Reshaping a minibinder against Pseudomonas SmpA

The starting design was a helical minibinder of 78 residues, modelled with its second and third helices lying against the Pseudomonas cell envelope protein SmpA. All structures and binding effects described here were predicted by computer, and none was measured.

The target sequence, possibly a single domain of the protein: MNIPLLALLVGFSTVAGCTSYAEIYRDQPLFANVENGMSKDQVQQIGGKPLSISERTVEPGSCFDYLLTQAEHKHTYSVSFDSYGKVDHTGFMTCAEWSHAQKKAREPSSGGGGGGY

The starting binder: GLSEEEKEELYEQVIDVLMEFYEENKDKFRDPMDMYFAFNDEIYRFLESKGYSDQQALEFVQEYSNFEMMEEVERRLQ

Computed backbone of the complex, before any changes:
Amino acid sequence: MNIPLLALLVGFSTVAGCTSYAEIYRDQPLFANVENGMSKDQVQQIGGKPLSISERTVEPGSCFDYLLTQAEHKHTYSVSFDSYGKVDHTGFMTCAEWSHAQKKAREPSSGGGGGGY
Amino acid sequence: GLSEEEKEELYEQVIDVLMEFYEENKDKFRDPMDMYFAFNDEIYRFLESKGYSDQQALEFVQEYSNFEMMEEVERRLQ
């Protein structure tokens, strides 16, 4: 189905240092400084007002959507909060994509149950 | 905002841009995560070139999902 994909072909020559796009964002405040267990206020002090706030659909809680910018590069970034208002997930994906991943991880199957983040 | 027809046209334009981008760059990706980030960057670059704000671009990506667009590109290039 998914993962290994055509994209396993390595095509970049890299100089010592940062070459992955994830490394491009290493110094962005939300990526560098947000940790599990932080409050919404702490996250907003780090990254400012989110572009979008949504309620979680799989488990109670909320989720902030941000757009990180580094030079000419941009990427989605989400910070998800549990029902106590504490960070329990961050990732380079939208809140909707995170919610979808959680739904997939909880779907019943004959092969096995849970997993996922 | 954009009508449903305009969003559907924008989606097809984005997929076309991503297919060209993939064909030009497929030998340059080190791993799938590099490809994912590169696709996302190209999506926002294209939307910015069309005059959309960061808020509008995020709303588009929330609706169509970066991951799903990448899968659609792979499907069309089969």

On binder helix 2, F37 lay among target Y21, A22, Y25, H75 and F92, while Y36, N40, D41 and Y44 lined the target strand from H73 to T76. Helix 3 reached target L51, S52, D65 and L67, and the turn into helix 4 met target E97. Each new design was made from, and compared with, the best one so far, called the reference. Replacements were always in the binder.

The first design made the replacement D31→G at a loop position with no stable target contact. The modelled interface was essentially unchanged, and the start remained the reference. Glycine made no lasting contact either, which probably explains why losing the acidic side chain mattered little.

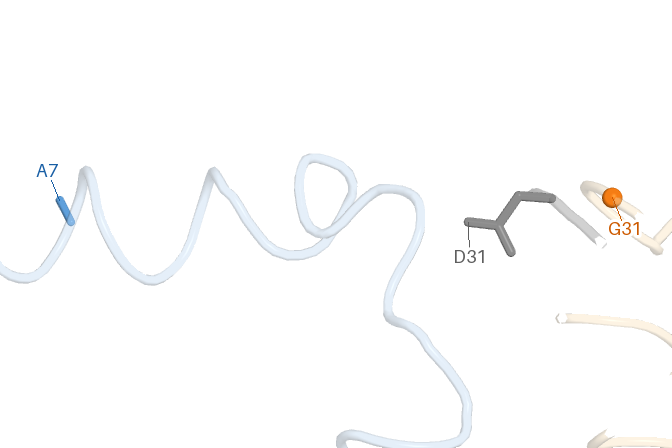
D31→G near target A7, with the old side chain in gray, the new residue in orange and the target in blue. These views use one predicted model apiece and draw its polar contacts as dashes; the text counts only contacts that most of the models share.

The next design combined D34→L, E48→I and N66→D. D34 had grazed target S20 and Y21, E48 had brushed target K74, and N66 had hydrogen-bonded through its backbone to target E97. The modelled interface deteriorated sharply. The binder could no longer be placed reliably, so there were no new contacts to interpret, and no single replacement could be blamed.

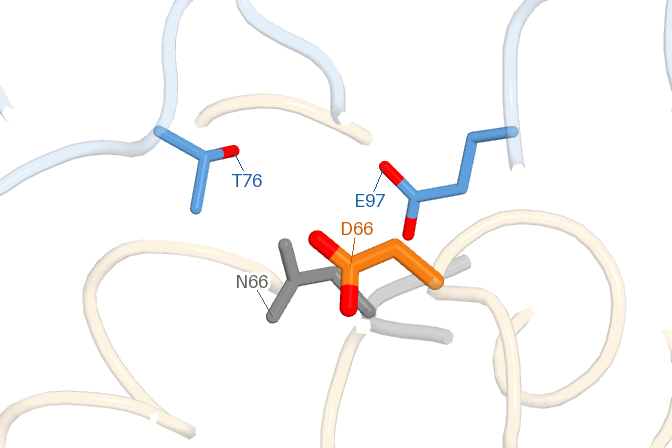
N66→D, shown with target T76 and E97.

D41→R replaced a helix 2 aspartate that rested against target H73 and hydrogen-bonded to both that histidine and the backbone of target K74. The modelled interface deteriorated. The binder shifted, and arginine still touched H73 but made neither bond. A long, positive side chain probably could not stand in for a short hydrogen-bond acceptor.

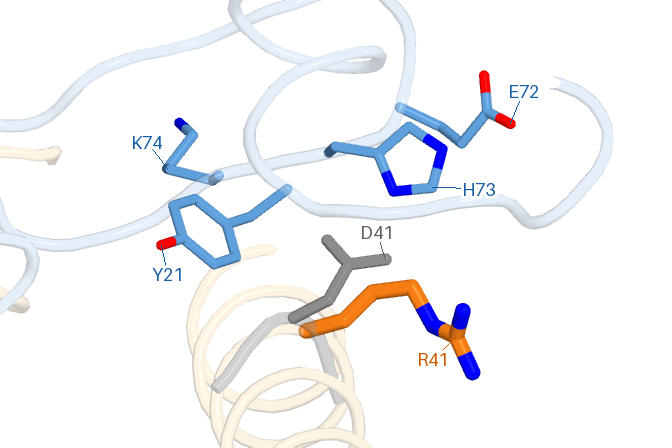
D41→R beside target E72, H73 and K74.

D27→P, K28→R and D31→N altered loop residues that had no persistent hold on the target. The modelled interface fared about the same, and the reference stayed. Binder Y36 gained a hydrogen bond to target E97, but the new residues formed no lasting contacts, suggesting a tolerant loop in this pose.

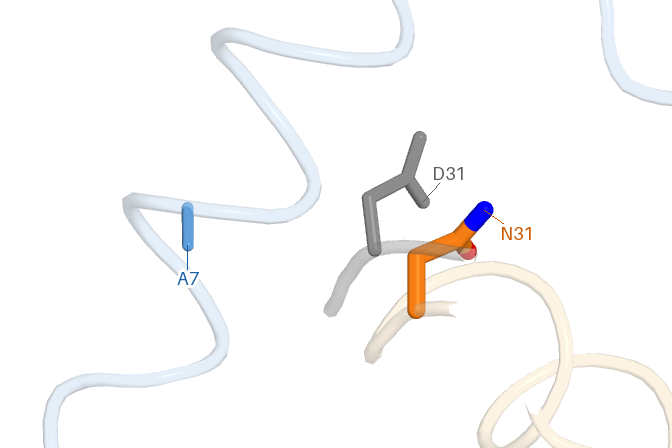
D31→N, shown with target A7.

Another design paired K26→W, at a loop position free of steady contacts, with D41→H, at the aspartate bonded to target H73 and K74. This time the modelled interface deteriorated. Tryptophan found no partner, while histidine leaned on target E72 and H73 and bonded to the E72 backbone. Losing the aspartate's bonds was the likelier cause, although neither replacement was tested alone.

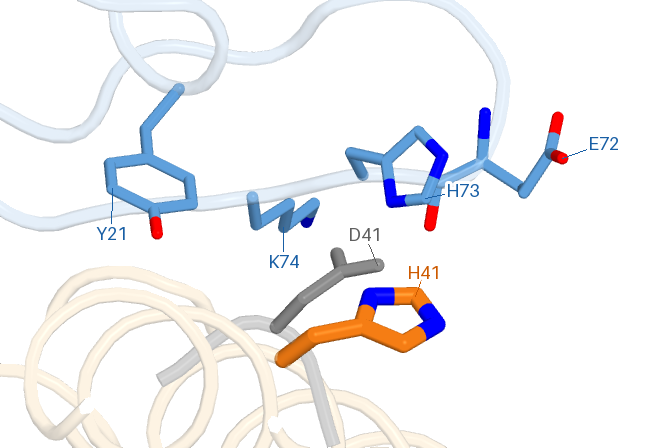
D41→H beside target E72, H73 and K74.

F29→N and E48→Q changed, respectively, a loop residue with no regular partner and a glutamate that skimmed target K74. The modelled interface held level, and neither was kept. N29 stayed unengaged and Q48 still skimmed K74, so the charge at position 48 apparently contributed little here.

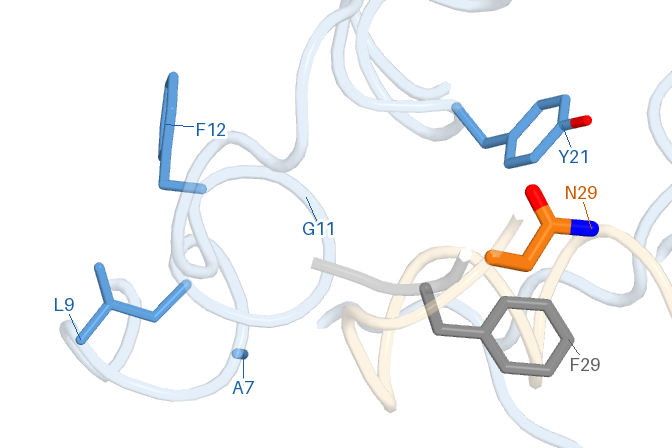
F29→N with target L9, F12 and Y21.

K28→S shortened a loop lysine that had no settled contact with the target. It made no appreciable difference to the modelled interface. Serine was equally unengaged. Binder P32, M33 and Y36 picked up contacts near the target's N-terminus while F67 lost its backbone bond to target E97, possibly an even trade.

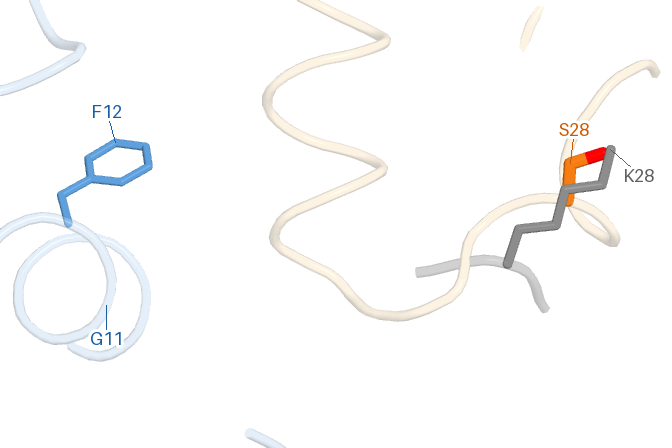
K28→S, shown with target G11 and F12.

K28→S was then combined with D41→E, lengthening the acid that bonded to target H73 and K74. The modelled interface deteriorated. Glutamate hydrogen-bonded to target Y25 and H73 but missed the K74 backbone. Since K28→S alone had been neutral, D41→E was the probable cause. Arginine, histidine and glutamate had all lost that backbone bond, suggesting that the site needed aspartate's reach as well as its chemistry.

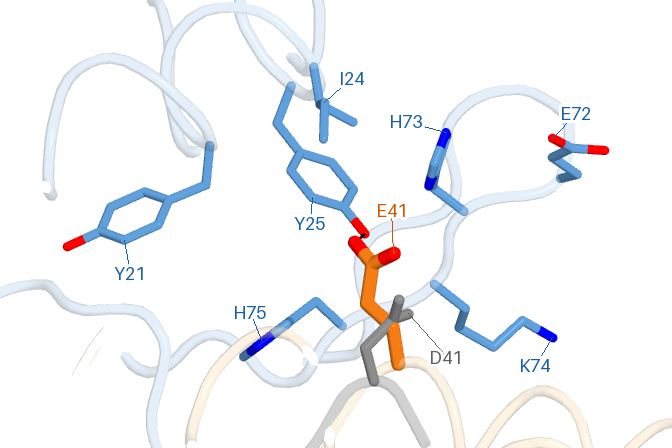
D41→E among target Y25, H73, K74 and H75.

S65→F replaced the small loop residue that touched and hydrogen-bonded to target E97. With this replacement, the modelled interface deteriorated. Phenylalanine hardly reached E97, and the backbone bonds from binder N66 and F67 to that glutamate vanished too. The bulky ring may have displaced the whole turn.

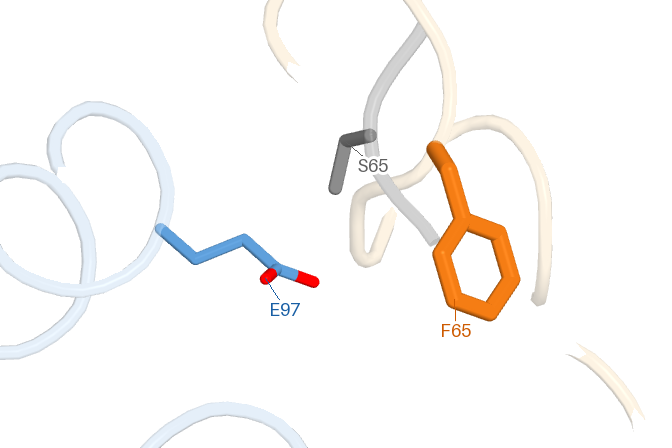
S65→F beside target E97.

N66→Y changed the first residue of helix 4, whose backbone bonded to target E97. The modelled interface improved, and this design became the reference. Tyrosine kept the backbone bond, but the binder shifted and gave up other contacts, including the hydrogen bond from S65 to target E97. The contacts did not explain the gain.

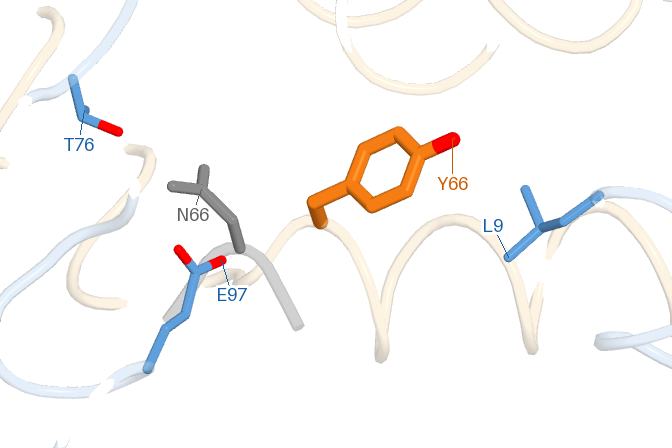
N66→Y with target L9, T76 and E97.

With Y66 carried forward, N40→Q lengthened a helix 2 amide that lay against target H75. The modelled interface deteriorated. Glutamine still met H75, while binder F29 and D34 gained contacts with target Y21. The extra length may have nudged the helix into a less favorable position despite those additions.

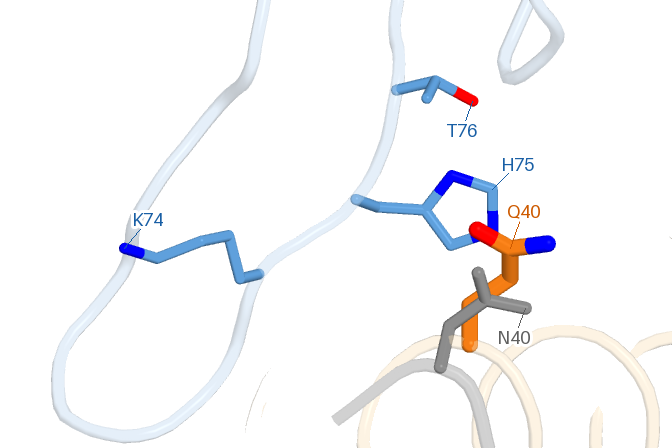
N40→Q beside target K74, H75 and T76.

F29→Q, F37→M and Q62→N came together. In the reference, F29 touched target C18, F37 nestled among target Y21, Y25, H75 and F92, and Q62 hydrogen-bonded to target S52 and D65. The modelled interface deteriorated. Methionine retained the ring's neighbors, but Q29 lost its contact and N62 only brushed target T94 and A96. The shorter amide may have fallen short of its partners, though its share of the loss was not isolated.

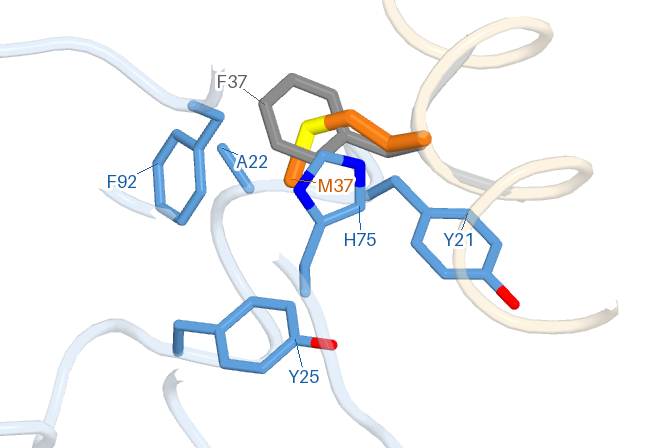
F37→M among target Y21, Y25, H75 and F92, with the old binder overlaid on the new pose.

Y36→V and A38→V placed valines in helix 2. Y36 had rested on target H75 and bonded to the backbone of target F92, whereas A38 had no stable contact in this reference. The modelled interface deteriorated severely. V36 only grazed target L8, V38 was unengaged, and binder F37 left target Y25, H75 and F92. Both the missing ring and valine's poor fit in helices could have contributed.

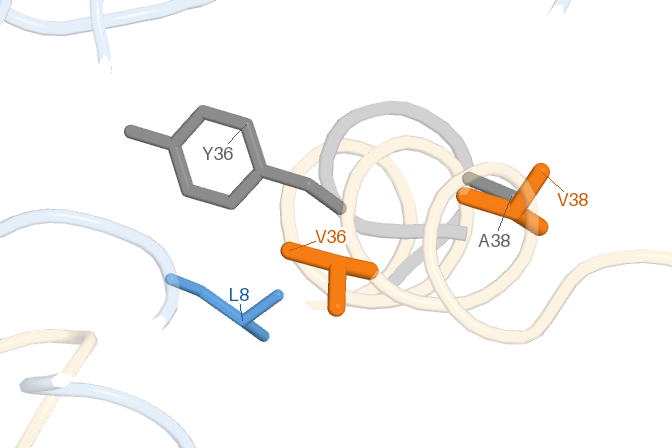
Y36→V and A38→V with target L8, the old binder superimposed on the new pose.

The following design joined N40→V, next to target H75, with L58→F, at a helix 3 leucine touching target L51 and D65. Here the modelled interface deteriorated. Valine kept the H75 contact, and phenylalanine spread onto target S52 and T94, while binder Q62 lost its bonds to target S52 and D65. The larger ring may have crowded this polar patch, but valine could also have been responsible.

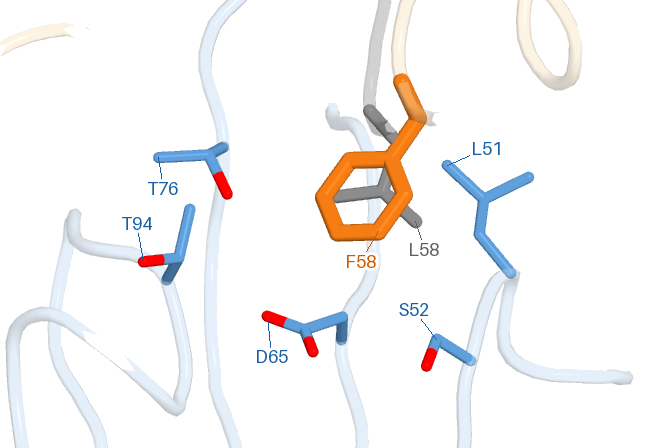
L58→F among target L51, S52, D65 and T94.

Y36→H, D41→E and Q78→F were tried together. Y36 had engaged target H75 and F92, D41 had bonded to target H73 and K74, and Q78 had just reached target M1. A large deterioration of the modelled interface followed. H36 moved to target L9, F78 touched target N2, and E41 again bonded to target Y25 and H73 without holding the K74 backbone. Disturbing positions 36 and 41 at once plausibly loosened helix 2.

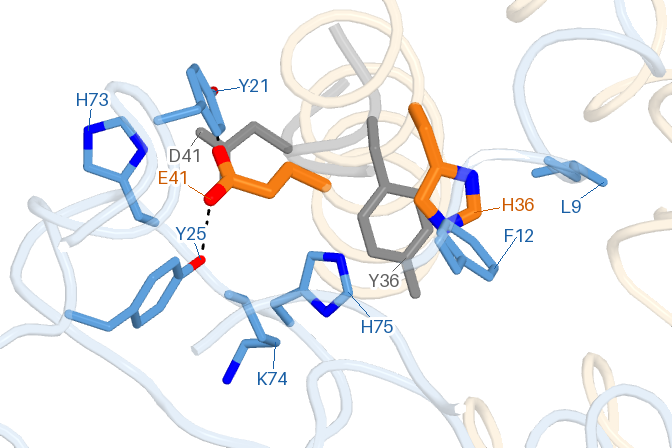
D41→E and Y36→H with target L9, Y25, H73 and H75.

A38→K put a long, positive side chain at a helix 2 position lacking a regular target partner. The modelled interface deteriorated. Lysine found no partner either, although the binder shifted, bringing F37 against target A22 and Y44 against target T76. These contacts offered no clear reason for the loss.

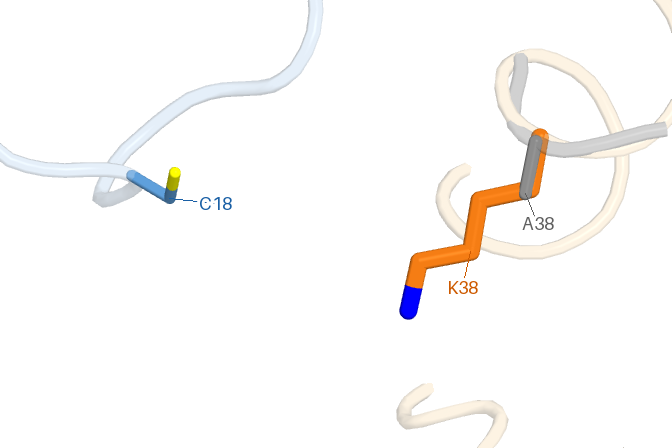
A38→K, shown with target C18.

N40→Q returned alongside Y66→M, changing the residues that touched target H75 and bonded through the backbone to target E97. The modelled interface deteriorated greatly. Both contacts survived, though binder L58 parted from target D65. N40→Q alone had cost less, so exchanging tyrosine for methionine probably added to the damage.

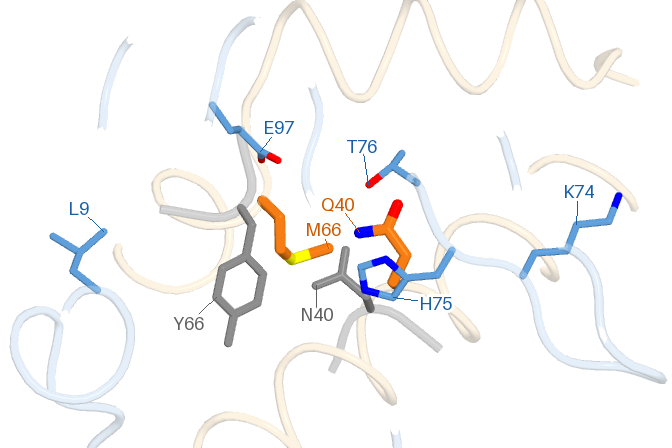
N40→Q and Y66→M with target H75, T76 and E97.

Another design combined F37→L, A38→K and A57→L. F37 had sat among target Y21, Y25, H75 and F92, and neither alanine had a steady contact. The modelled interface improved, and all three replacements entered the reference. L37 kept only Y21 from that group, while L57 reached target L67 and K74. As the binder shifted, R30 formed a salt bridge with target E23, R30 and D31 bonded to target T19, and Y36 lost its bond to target F92. Added nonpolar packing and the newly engaged loop may explain the gain. A38→K had been unfavorable alone, which pointed toward one or both leucines.

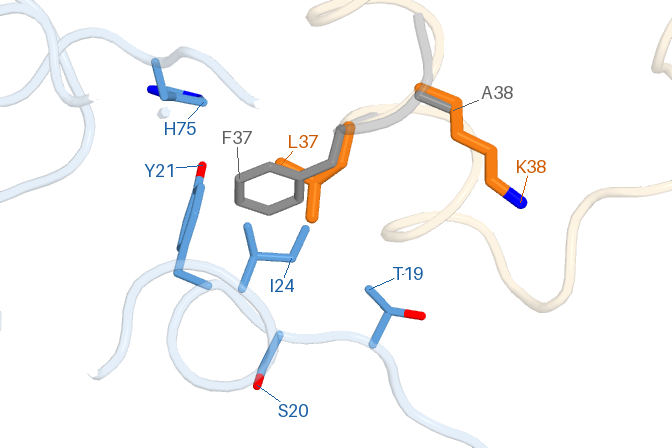
F37→L and A38→K with target T19, Y21 and I24, the old binder overlaid on the new pose.

On that background, Y44→F removed the hydroxyl from a ring lying against target L67 and K74, and Y52→K changed a loop residue without a lasting contact. The modelled interface improved, and both were kept. F44 had the same partners and K52 remained unengaged. A plain ring may better suit the target's leucine and the hydrocarbon stem of its lysine, but the contacts did not reveal which replacement helped.

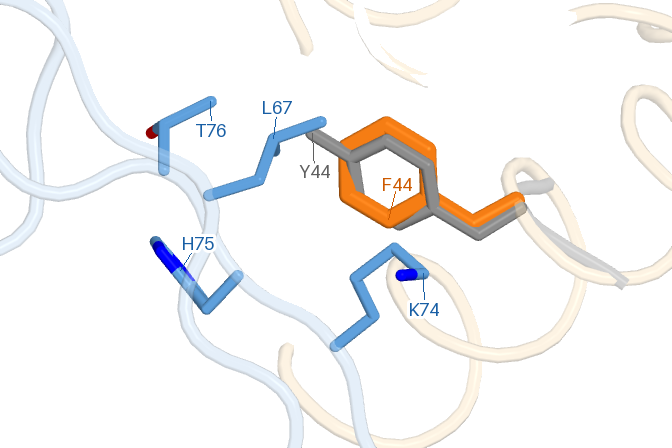
Y44→F beside target L67 and K74.

That design was the best overall, carrying F37→L, A38→K, Y44→F, Y52→K, A57→L and N66→Y. Its modelled interface was confidently predicted and greatly improved over the start.

The final binder: GLSEEEKEELYEQVIDVLMEFYEENKDKFRDPMDMYLKFNDEIFRFLESKGKSDQQLLEFVQEYSYFEMMEEVERRLQ

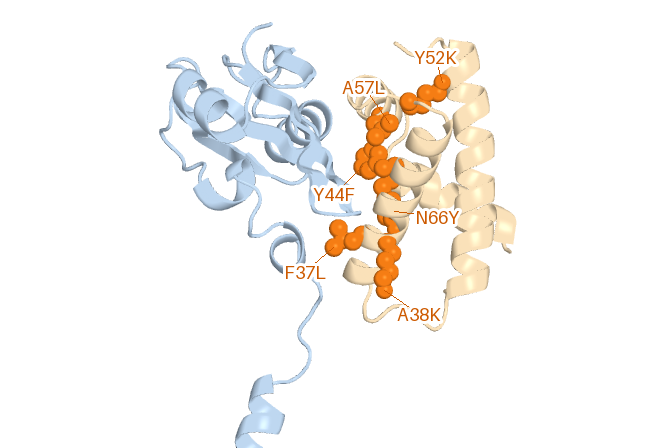
The final complex, with the target in pale blue, the binder in pale orange and side chains that differ from the start as orange spheres.

The predictions favored a binder built around the target strand at H73 to H75. Binder position 41 was best as aspartate, bonding to target H73 and the K74 backbone. In the final pose, a short amide at 40 also bonded to that backbone, and tyrosine at 36 engaged target Y21 and H75. Nonpolar F44 and L57 covered target L67 and K74, while acidic E48 and D54 paired with the lysine's charge.

Around this core, the favored design placed leucine at 37 against target Y21 and I24, leucine at 58 against target D65, and polar R30 and D31 against target E23 and T19. That loop had tolerated replacements in the starting pose, but might not once engaged. Tyrosine was preferred at 66, for no evident structural reason.

The predictions argued against larger side chains at binder position 41, even acidic ones, and against glutamine at 40, phenylalanine at 65 and lysine at 38 on its own. Removing Y36 or enlarging L58 also looked unfavorable, although those changes were seen only in combination with others.